A cysteine methyltransferase from Sphingobacteriales poses a mixed chemical problem for an antibody. The site lies across helices and loops where histidines and charged side chains sit among greasy ones, so a binder has to cover nonpolar surface while giving the polar groups something to replace water.

Target sequence: MPKESPNLAKDFYTIVYEIVEQIPFGRVTTYGAIANAIGSKKSSRLVGIAMNHSHEIAPNLPAHRVVNRSGILTGQHHFLGEKSMIKLLTDEGLTIENNHVQQFEHIFWDPLNEL

Starting antibody Fv: VH: DVQLQESGPSLVKPSQTLSLTCSVTGDSVTSGFWSWIRKFPGNRLEYMGYVSSDGGAYYNPSLKSRISITRDTSKNQYYLDLNSVTTEDTATYYCANGYLRYWGQGTLVTVSA VL: DIVLTQSPATLSVTPGNSVSLSCRASQSVLFILHWYQQKSHESPRLLIKYADTLESGIPSRFSGSGSGTDFTLSINSVETEDFGMYFCQQDFSELYTFGGGTKLEIK

This is the structural model for those sequences.
């Protein structure tokens, strides 16, 4: 008997969030790196939409550890809690200047290569 | 616990600037992003744009040449300015938080000579 | 722009009966679709978020379903307090858009 097809959109969000849970303390990754680790059929834009909604869908997710390819905190205005994205990152020992993570190359975590 | 309240004139003449204030309590305009929405006669809702916690803004492309959304963190307020209004801008204007979960009561603004 | 088309425009129902309201998107919004109720002289009230998740404090007679481009709001056993306007809204794209609304009125 045919099985009910999985909800591919929710499966994509689940996979994105599972990868984000694995980002180590004090490290960051990018929307594109997550997209590449999932198999590159989805654009980094779809990962970004998933991250924008993570604050309501998965509120305990370390969403602050996901930045754009230049290390810029483009998602910071989606944070709803008492601590800003900047505060969450600086509490982990990172330095943020002009919404840009400093020494980005040293703290970048690539899920394709490091999971 | 988050409350939003619109204030400003109820009547604006054509070609003038419509200016509204949203006062926020229970949250800070330095956190998240903050929206303006309007409802036209006939119940059509239009998202106008937002101001973000870093002071940046996003505007509906249909309004981009006429709209400005700004904030004053010391007063915990944010603002809508819509330039060069016509009677087609007559609507009830709402402020809301970024994800549109908390809305103000709405204020009817009539644009009339 | 992602256009949301709601149907019917008006739905007349006798209290106690059940209804379904439709929202169709011009392109996929995945599940990033929300339903609001607006009664006369009130601001919109969120009912359902993310297609099928009931907002806290909303009666369980409200439910949502669908994904992609086709979405449904269902009201089991309509009560007199349910009459008013219903809007779908998407924030999948940067430009948030609303459906044209369905007026639910007493038959």
């Amino acid at each position: 008997m045919p099985k009910e097809s999985p909800n591919l959109a929710k499966d994509f969000y689940t996979i994105v969030y599972e990868i984000v849970e694995q980002i180590p303390f004090g490290r960051v990754t990018t929307y594109g790196a997550i997209a590449n680790a999932i198999g590159s059929k989805k654009s980094s834009r779809l990962v970004g939409i998933a991250m924008n909604h993570s604050h309501e869908i998965a509120p305990n997710l370390p969403a602050h550890r996901v930045v754009n390819r230049s290390g810029i905190l483009t998602g910071q205005h989606h944070f709803l809690g008492e601590k800003s994205m900047i505060k969450l990152l600086t509490d982990e020992g990172l330095t943020i200047e002009n919404n840009h993570v400093q020494q980005f190359e040293h703290i970048f975590w690539d899920p394709l290569n490091e999971l | 616990d988050v409350q939003l309240q619109e204030s400003g004139p109820s009547l604006v003449k054509p070609s003038q600037t419509l200016s509204l204030t949203c006062s926020v309590t229970g949250d800070s305009v330095t956190s998240g992003f903050w929206s303006w929405i309007r409802k036209f006669p006939g119940n059509r809702l239009e998202y106008m744009g937002y101001v973000s916690s870093d002071g940046g803004a996003y505007y509906n492309p249909s309004l981009k040449s006429r709209i400005s959304i700004t904030r004053d963190t010391s007063k915990n307020q944010y603002y809508l300015d819509l330039n060069s209004v016509t009677t087609e801008d007559t609507a009830t204007y709402y402020c809301a938080n970024g994800y549109l979960r908390y809305w103000g009561q709405g204020t009817l603004v009539t644009v009339s000579a | 722009d992602i256009v949301l088309t709601q149907s019917p425009a008006t739905l007349s129902v006798t209290p106690g009966n059940s209804v379904s309201l439709s929202c169709r998107a011009s392109q996929s919004v995945l599940f990033i679709l929300h339903w609001y109720q607006q009664k006369s002289h009130e601001s919109p009230r969120l009912l359902i978020k993310y297609a099928d998740t009931l907002e806290s404090g909303i009666p369980s007679r409200f439910s949502g379903s669908g994904s992609g481009t086709d979405f449904t709001l269902s009201i089991n056993s309509v009560e007199t307090e349910d009459f008013g306007m219903y809007f779908c809204q998407q924030d999948f794209s940067e430009l948030y858009t609303f459906g044209g609304g369905t007026k639910l009125e007493i038959k």

HC and LC mark the antibody's heavy and light chains, each numbered sequentially. Every structure and binding effect here is computed, not measured. Each step edits the best design so far and is compared with it.

## Step 1: HC 50 and 53

HC Tyr50 rests against target His77, which HC Ser53 only grazes. What happens to the interaction on changing tyrosine 50 to glycine and serine 53 to threonine?

Result: It is predicted to loosen. HC Thr53 hydrogen-bonds to the target's Phe79 backbone and touches its Ser84, but Gly50 has no lasting contact, and HC Phe33 leaves target His77 and His78. Lost aromatic packing may outweigh the new bond.

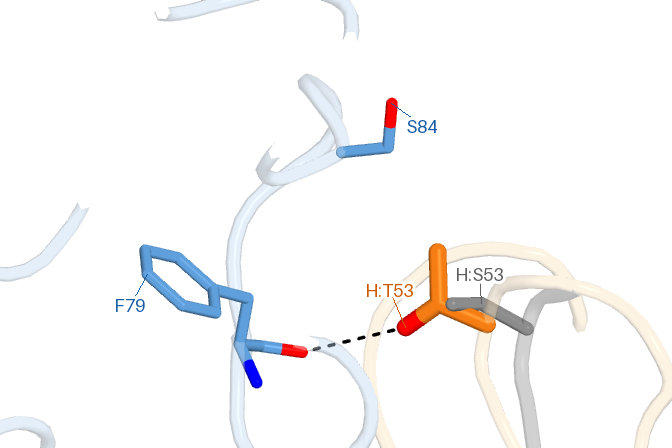
HC serine 53 to threonine near target Phe79 and Ser84, with the old binder overlaid on the new pose, the old side chain gray, the new orange and target residues blue. In every panel, a dashed line is a polar contact in that particular model; the discussion ignores those that don't recur across predictions.

## Step 2: HC 52

HC Ser52 also sits against target His77. Is serine 52 to aspartate a help, a hindrance or neither?

Result: A predicted hindrance. Aspartate keeps that contact, but HC Tyr99 and Arg101 both lose hold of target Glu56. The local contacts don't explain why.

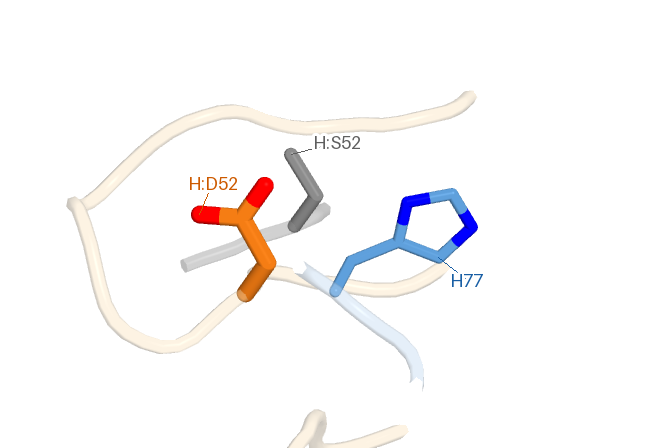
HC serine 52 to aspartate beside target His77.

## Step 3: LC 50 and 94

LC Tyr50 hydrogen-bonds to target His53 and Glu56 and lies against both and Ile57, while LC Glu94 has no stable contact. Is binding better after tyrosine 50 to asparagine and glutamate 94 to aspartate?

Result: No, it is predicted to be far worse, with no reliable pose. Losing the well-connected tyrosine is the likelier cause, though the edits came together.

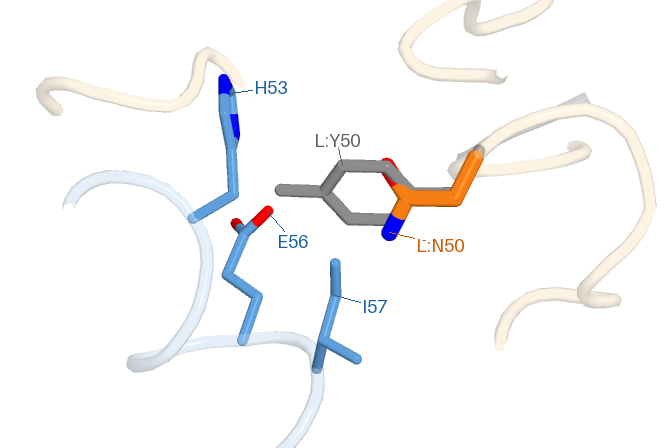
LC tyrosine 50 to asparagine, with target His53, Glu56 and Ile57.

## Step 4: HC 99 and LC 55

HC Tyr99 hydrogen-bonds to the target's Asn52 backbone and His78, and packs against its Glu56, His78 and Leu80. LC Glu55 has no steady partner. What do HC tyrosine 99 to lysine and LC glutamate 55 to glutamine do?

Result: Nothing notable; the modelled interaction holds. Lysine retains the Glu56 contact and His78 bond, and LC Lys49 gains a salt bridge to Glu56, perhaps offsetting the lost contacts.

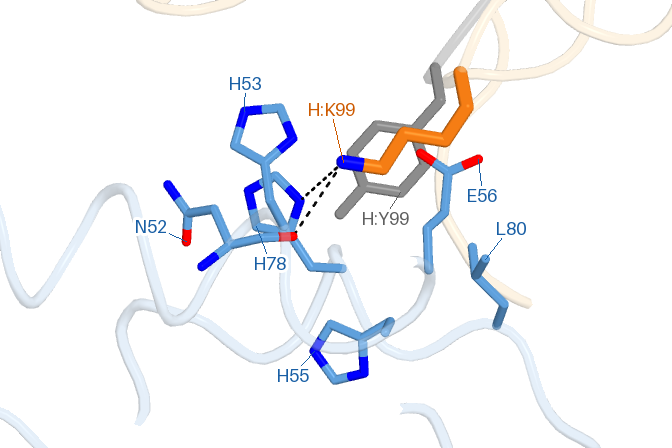
HC tyrosine 99 to lysine, with target Asn52, Glu56, His78 and Leu80.

## Step 5: HC 99

HC Tyr99 still spans the target's Asn52, Glu56, His78 and Leu80. What is the verdict on tyrosine 99 to threonine?

Result: A hindrance, by prediction. Threonine touches only Glu56, which loses its salt bridge with HC Arg101 and hydrogen bond with LC Tyr50. The side chain seems too short to reach the other partners.

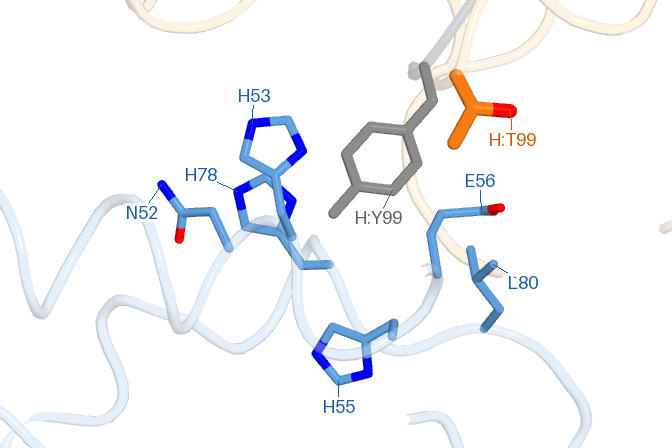
HC tyrosine 99 to threonine, with target Asn52, Glu56, His78 and Leu80.

## Step 6: LC 50

LC Tyr50 combines packing with hydrogen bonds to target His53 and Glu56. Is binding better after tyrosine 50 to phenylalanine?

Result: No, the prediction is far worse, and no dependable pose emerges. Only the hydroxyl has gone, suggesting that a ring alone cannot satisfy this polar patch.

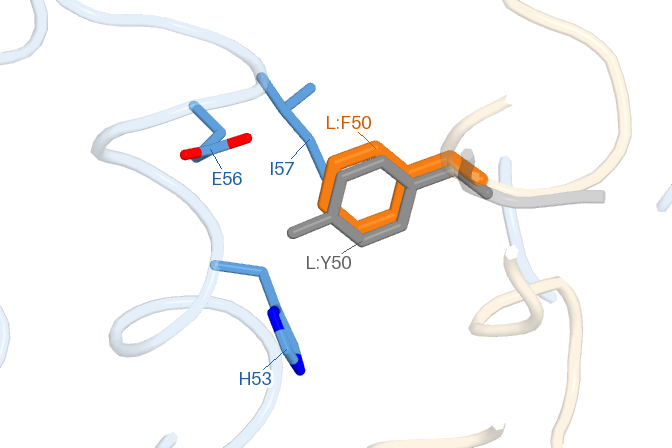
LC tyrosine 50 to phenylalanine, with target His53, Glu56 and Ile57.

## Step 7: HC 50 and 52

HC Tyr50 and Ser52 both touch target His77. How does the interaction respond to tyrosine 50 to glutamine and serine 52 to tyrosine?

Result: It is predicted to tighten, and both edits carry forward. Gln50 makes no lasting contact, while Tyr52 packs against His77. HC Asp54 gains a hydrogen bond to His77, HC Phe33 trades that histidine for target Leu80, and LC Leu30 meets target Tyr13. Relocating the ring may seat the antibody better, but neither edit can take sole credit.

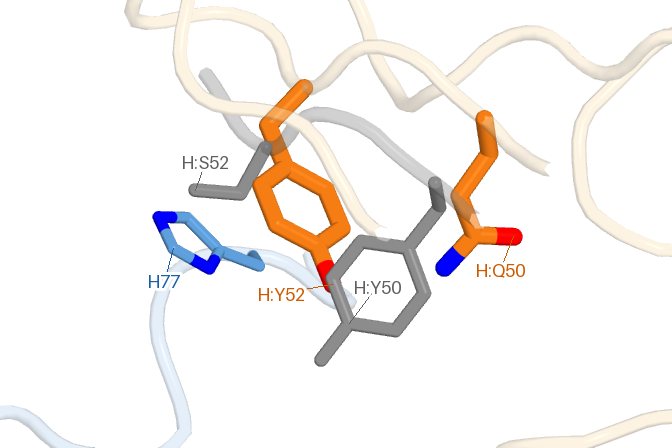
HC serine 52 to tyrosine and tyrosine 50 to glutamine, with target His77.

## Step 8: HC 99

HC Tyr99 now bonds to the target's Asn52 backbone and leans on its Glu56 and Leu80. Does tyrosine 99 to arginine help or hinder?

Result: A predicted help, and it is kept. Arginine preserves the backbone bond and packs against target His53. HC Ser31 gains contact with target Gly81, though LC Tyr50 loses its Glu56 bond. Arginine probably suits the spot by pairing long reach with hydrogen-bond donors, and a positive charge near Glu56.

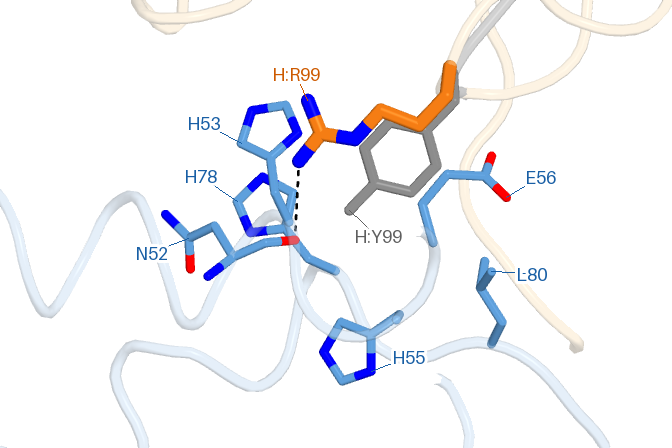
HC tyrosine 99 to arginine, with target Asn52, His53, Glu56 and Leu80.

## Step 9: HC 31 and 52

HC Ser31 touches target Gly81 and bonds with it backbone to backbone, while HC Tyr52 rests on target His77. Is binding better after serine 31 to glycine and tyrosine 52 to phenylalanine?

Result: Not better; predicted binding is about the same, so neither is kept. The backbone bond and ring packing survive, suggesting that both hydroxyls are dispensable.

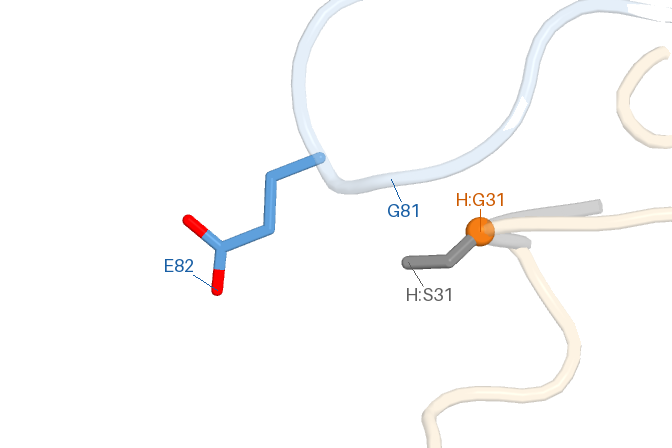
HC serine 31 to glycine, with target Gly81 and Glu82.

## Step 10: LC 31

LC Phe31 lies against target Lys10, Tyr13 and Ile57. What does phenylalanine 31 to tyrosine do?

Result: Little; the computed interaction holds, and phenylalanine stays. Tyrosine packs only against Tyr13, so that aromatic pairing may be the part that matters most.

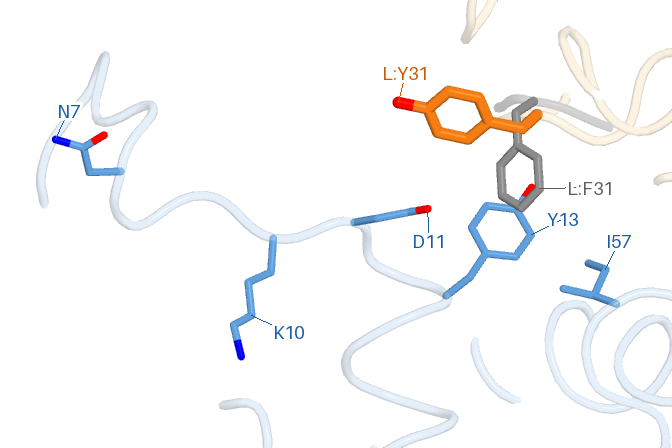
LC phenylalanine 31 to tyrosine, with target Lys10, Tyr13 and Ile57.

## Step 11: HC 54

HC Asp54 only brushes target His77 in this comparison. Is aspartate 54 to threonine a help or a hindrance?

Result: Neither, by prediction, and aspartate stays. Threonine packs against target Gln76 and His77 and hydrogen-bonds to the latter. These contacts may merely replace equally good ones with water.

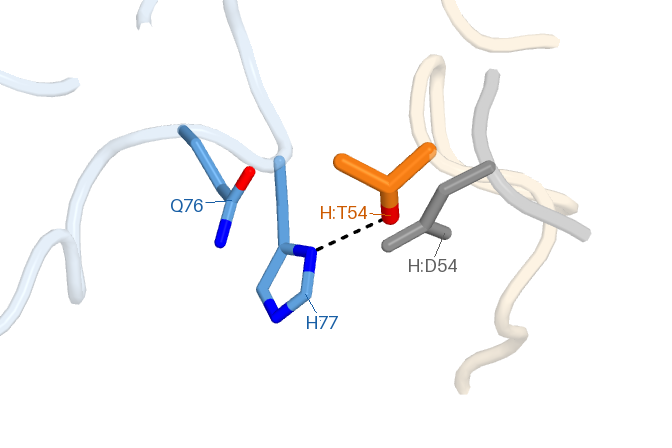
HC aspartate 54 to threonine, with target Gln76 and His77.

## Step 12: HC 32 and LC 32

HC Gly32 skims target Phe79 and Leu80, and LC Ile32 packs against target Tyr13 and His53. Is binding better after HC glycine 32 to lysine and LC isoleucine 32 to proline?

Result: No, it is predicted to be worse. Lysine reaches Leu80 and LC Tyr50 regains its Glu56 bond, but proline loses Tyr13, and HC Ser31 stops packing against target Gly81. Either edit could strain its loop, since both restrict the backbone.

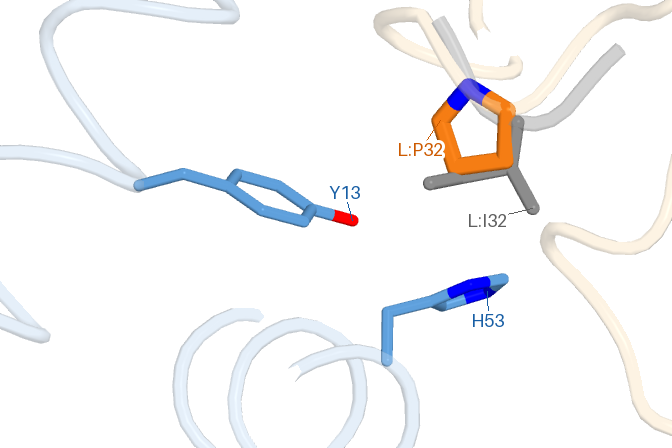
LC isoleucine 32 to proline, with target Tyr13 and His53.

## Step 13: HC 54

HC Asp54 sits at the fringe of target His77. What does aspartate 54 to histidine do to the interaction?

Result: Nothing notable is predicted, and the edit is dropped. Histidine just grazes target Gln76, consistent with a tolerant edge position.

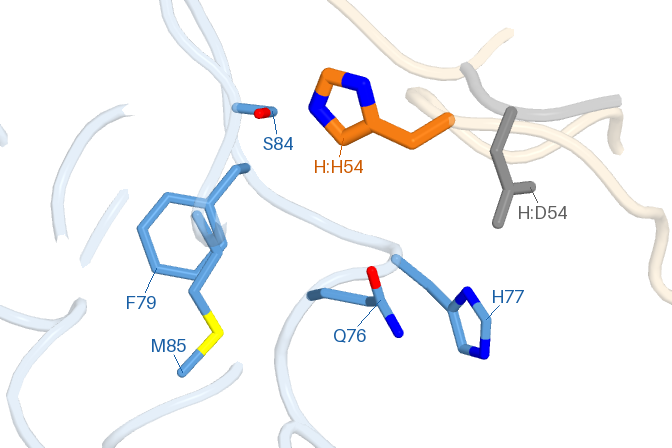
HC aspartate 54 to histidine, with target Gln76 and His77.

## Step 14: LC 30

LC Leu30 rests against target Tyr13. What is the verdict on leucine 30 to aspartate?

Result: A predicted help, which joins the best design so far. Aspartate packs against target Ala9 and Tyr13 and hydrogen-bonds to the tyrosine. A carboxylate can accept a bond from a tyrosine hydroxyl, as leucine cannot, which likely explains the gain.

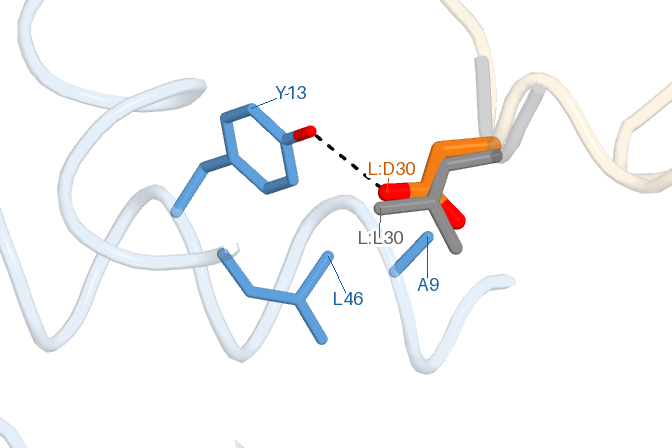
LC leucine 30 to aspartate, with target Ala9 and Tyr13.

## Step 15: LC 91

LC Asp91 packs against target His53 and bonds to it through its own backbone. Is binding better after aspartate 91 to serine?

Result: No, predicted binding is worse. The backbone bond persists, but the packing goes, as does a hydrogen bond from HC Asp54 to target His77. Serine may be too small to support His53.

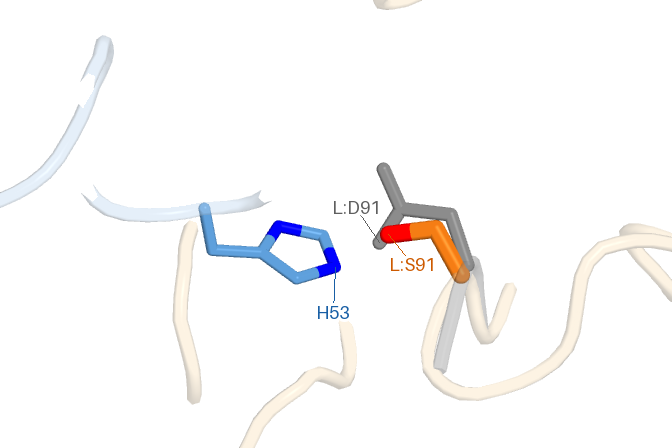
LC aspartate 91 to serine beside target His53.

## Step 16: LC 32

LC Ile32 touches target Tyr13 and His53. How does the interaction respond to isoleucine 32 to leucine?

Result: It holds in the model, and isoleucine stays. Leucine keeps both contacts, and HC Arg99 adds a hydrogen bond to His53. Similar greasy bulk appears to serve equally well.

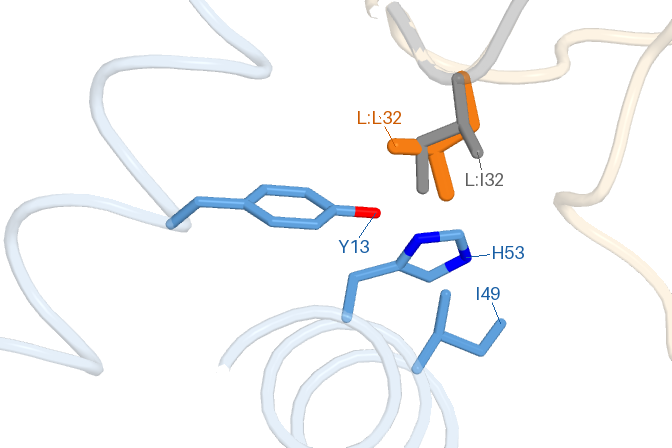
LC isoleucine 32 to leucine, with target Tyr13 and His53.

## Step 17: LC 31

LC Phe31 now covers target Ala9, Lys10, Tyr13 and Ile57. Does phenylalanine 31 to leucine help or hinder?

Result: A large predicted hindrance, leaving no trustworthy pose. Since tyrosine is tolerated here, the site probably needs a broad, flat ring.

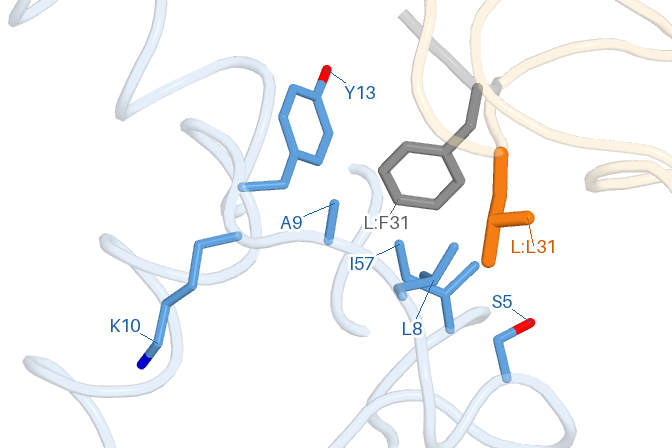
LC phenylalanine 31 to leucine, with target Ala9, Lys10, Tyr13 and Ile57.

## What this target wants

The best design comes from step 14 and carries HC Gln50, Tyr52 and Arg99 with LC Asp30. It is predicted to bind far better than the start, with a confidently modelled interface.

Final sequence: VH: DVQLQESGPSLVKPSQTLSLTCSVTGDSVTSGFWSWIRKFPGNRLEYMGQVYSDGGAYYNPSLKSRISITRDTSKNQYYLDLNSVTTEDTATYYCANGRLRYWGQGTLVTVSA VL: DIVLTQSPATLSVTPGNSVSLSCRASQSVDFILHWYQQKSHESPRLLIKYADTLESGIPSRFSGSGSGTDFTLSINSVETEDFGMYFCQQDFSELYTFGGGTKLEIK

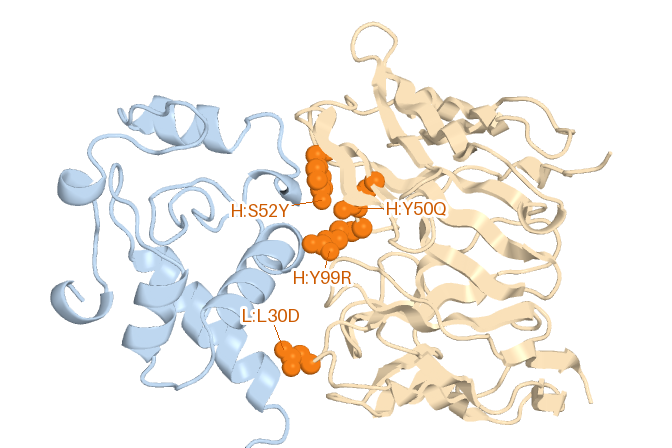
The final complex, with the target pale blue, the binder pale orange and side chains that differ from the start as orange spheres.

The predictions favor a light chain anchored by tyrosine at LC 50, bonding to target His53, and an aromatic ring at LC 31, against target Tyr13. Around them they favor aspartate at LC 30 and LC 91 and isoleucine or leucine at LC 32. LC Asp52 pairs with target Lys10 and LC Phe92 covers target Leu46 and Ile49, though neither was varied.

On the heavy chain, they favor a long hydrogen-bond donor at 99, arginine above all, reaching the target's Asn52 backbone. They also favor a ring at HC 52 against target His77, tried only alongside Gln50. The unedited HC Phe33 covers target His78 and Leu80, and HC 54 is forgiving.

They argue against removing the hydroxyl at LC 50 or the ring at LC 31, shortening HC 99 or LC 91, placing aspartate at HC 52, and combining HC Lys32 with LC Pro32 or HC Gly50 with Thr53.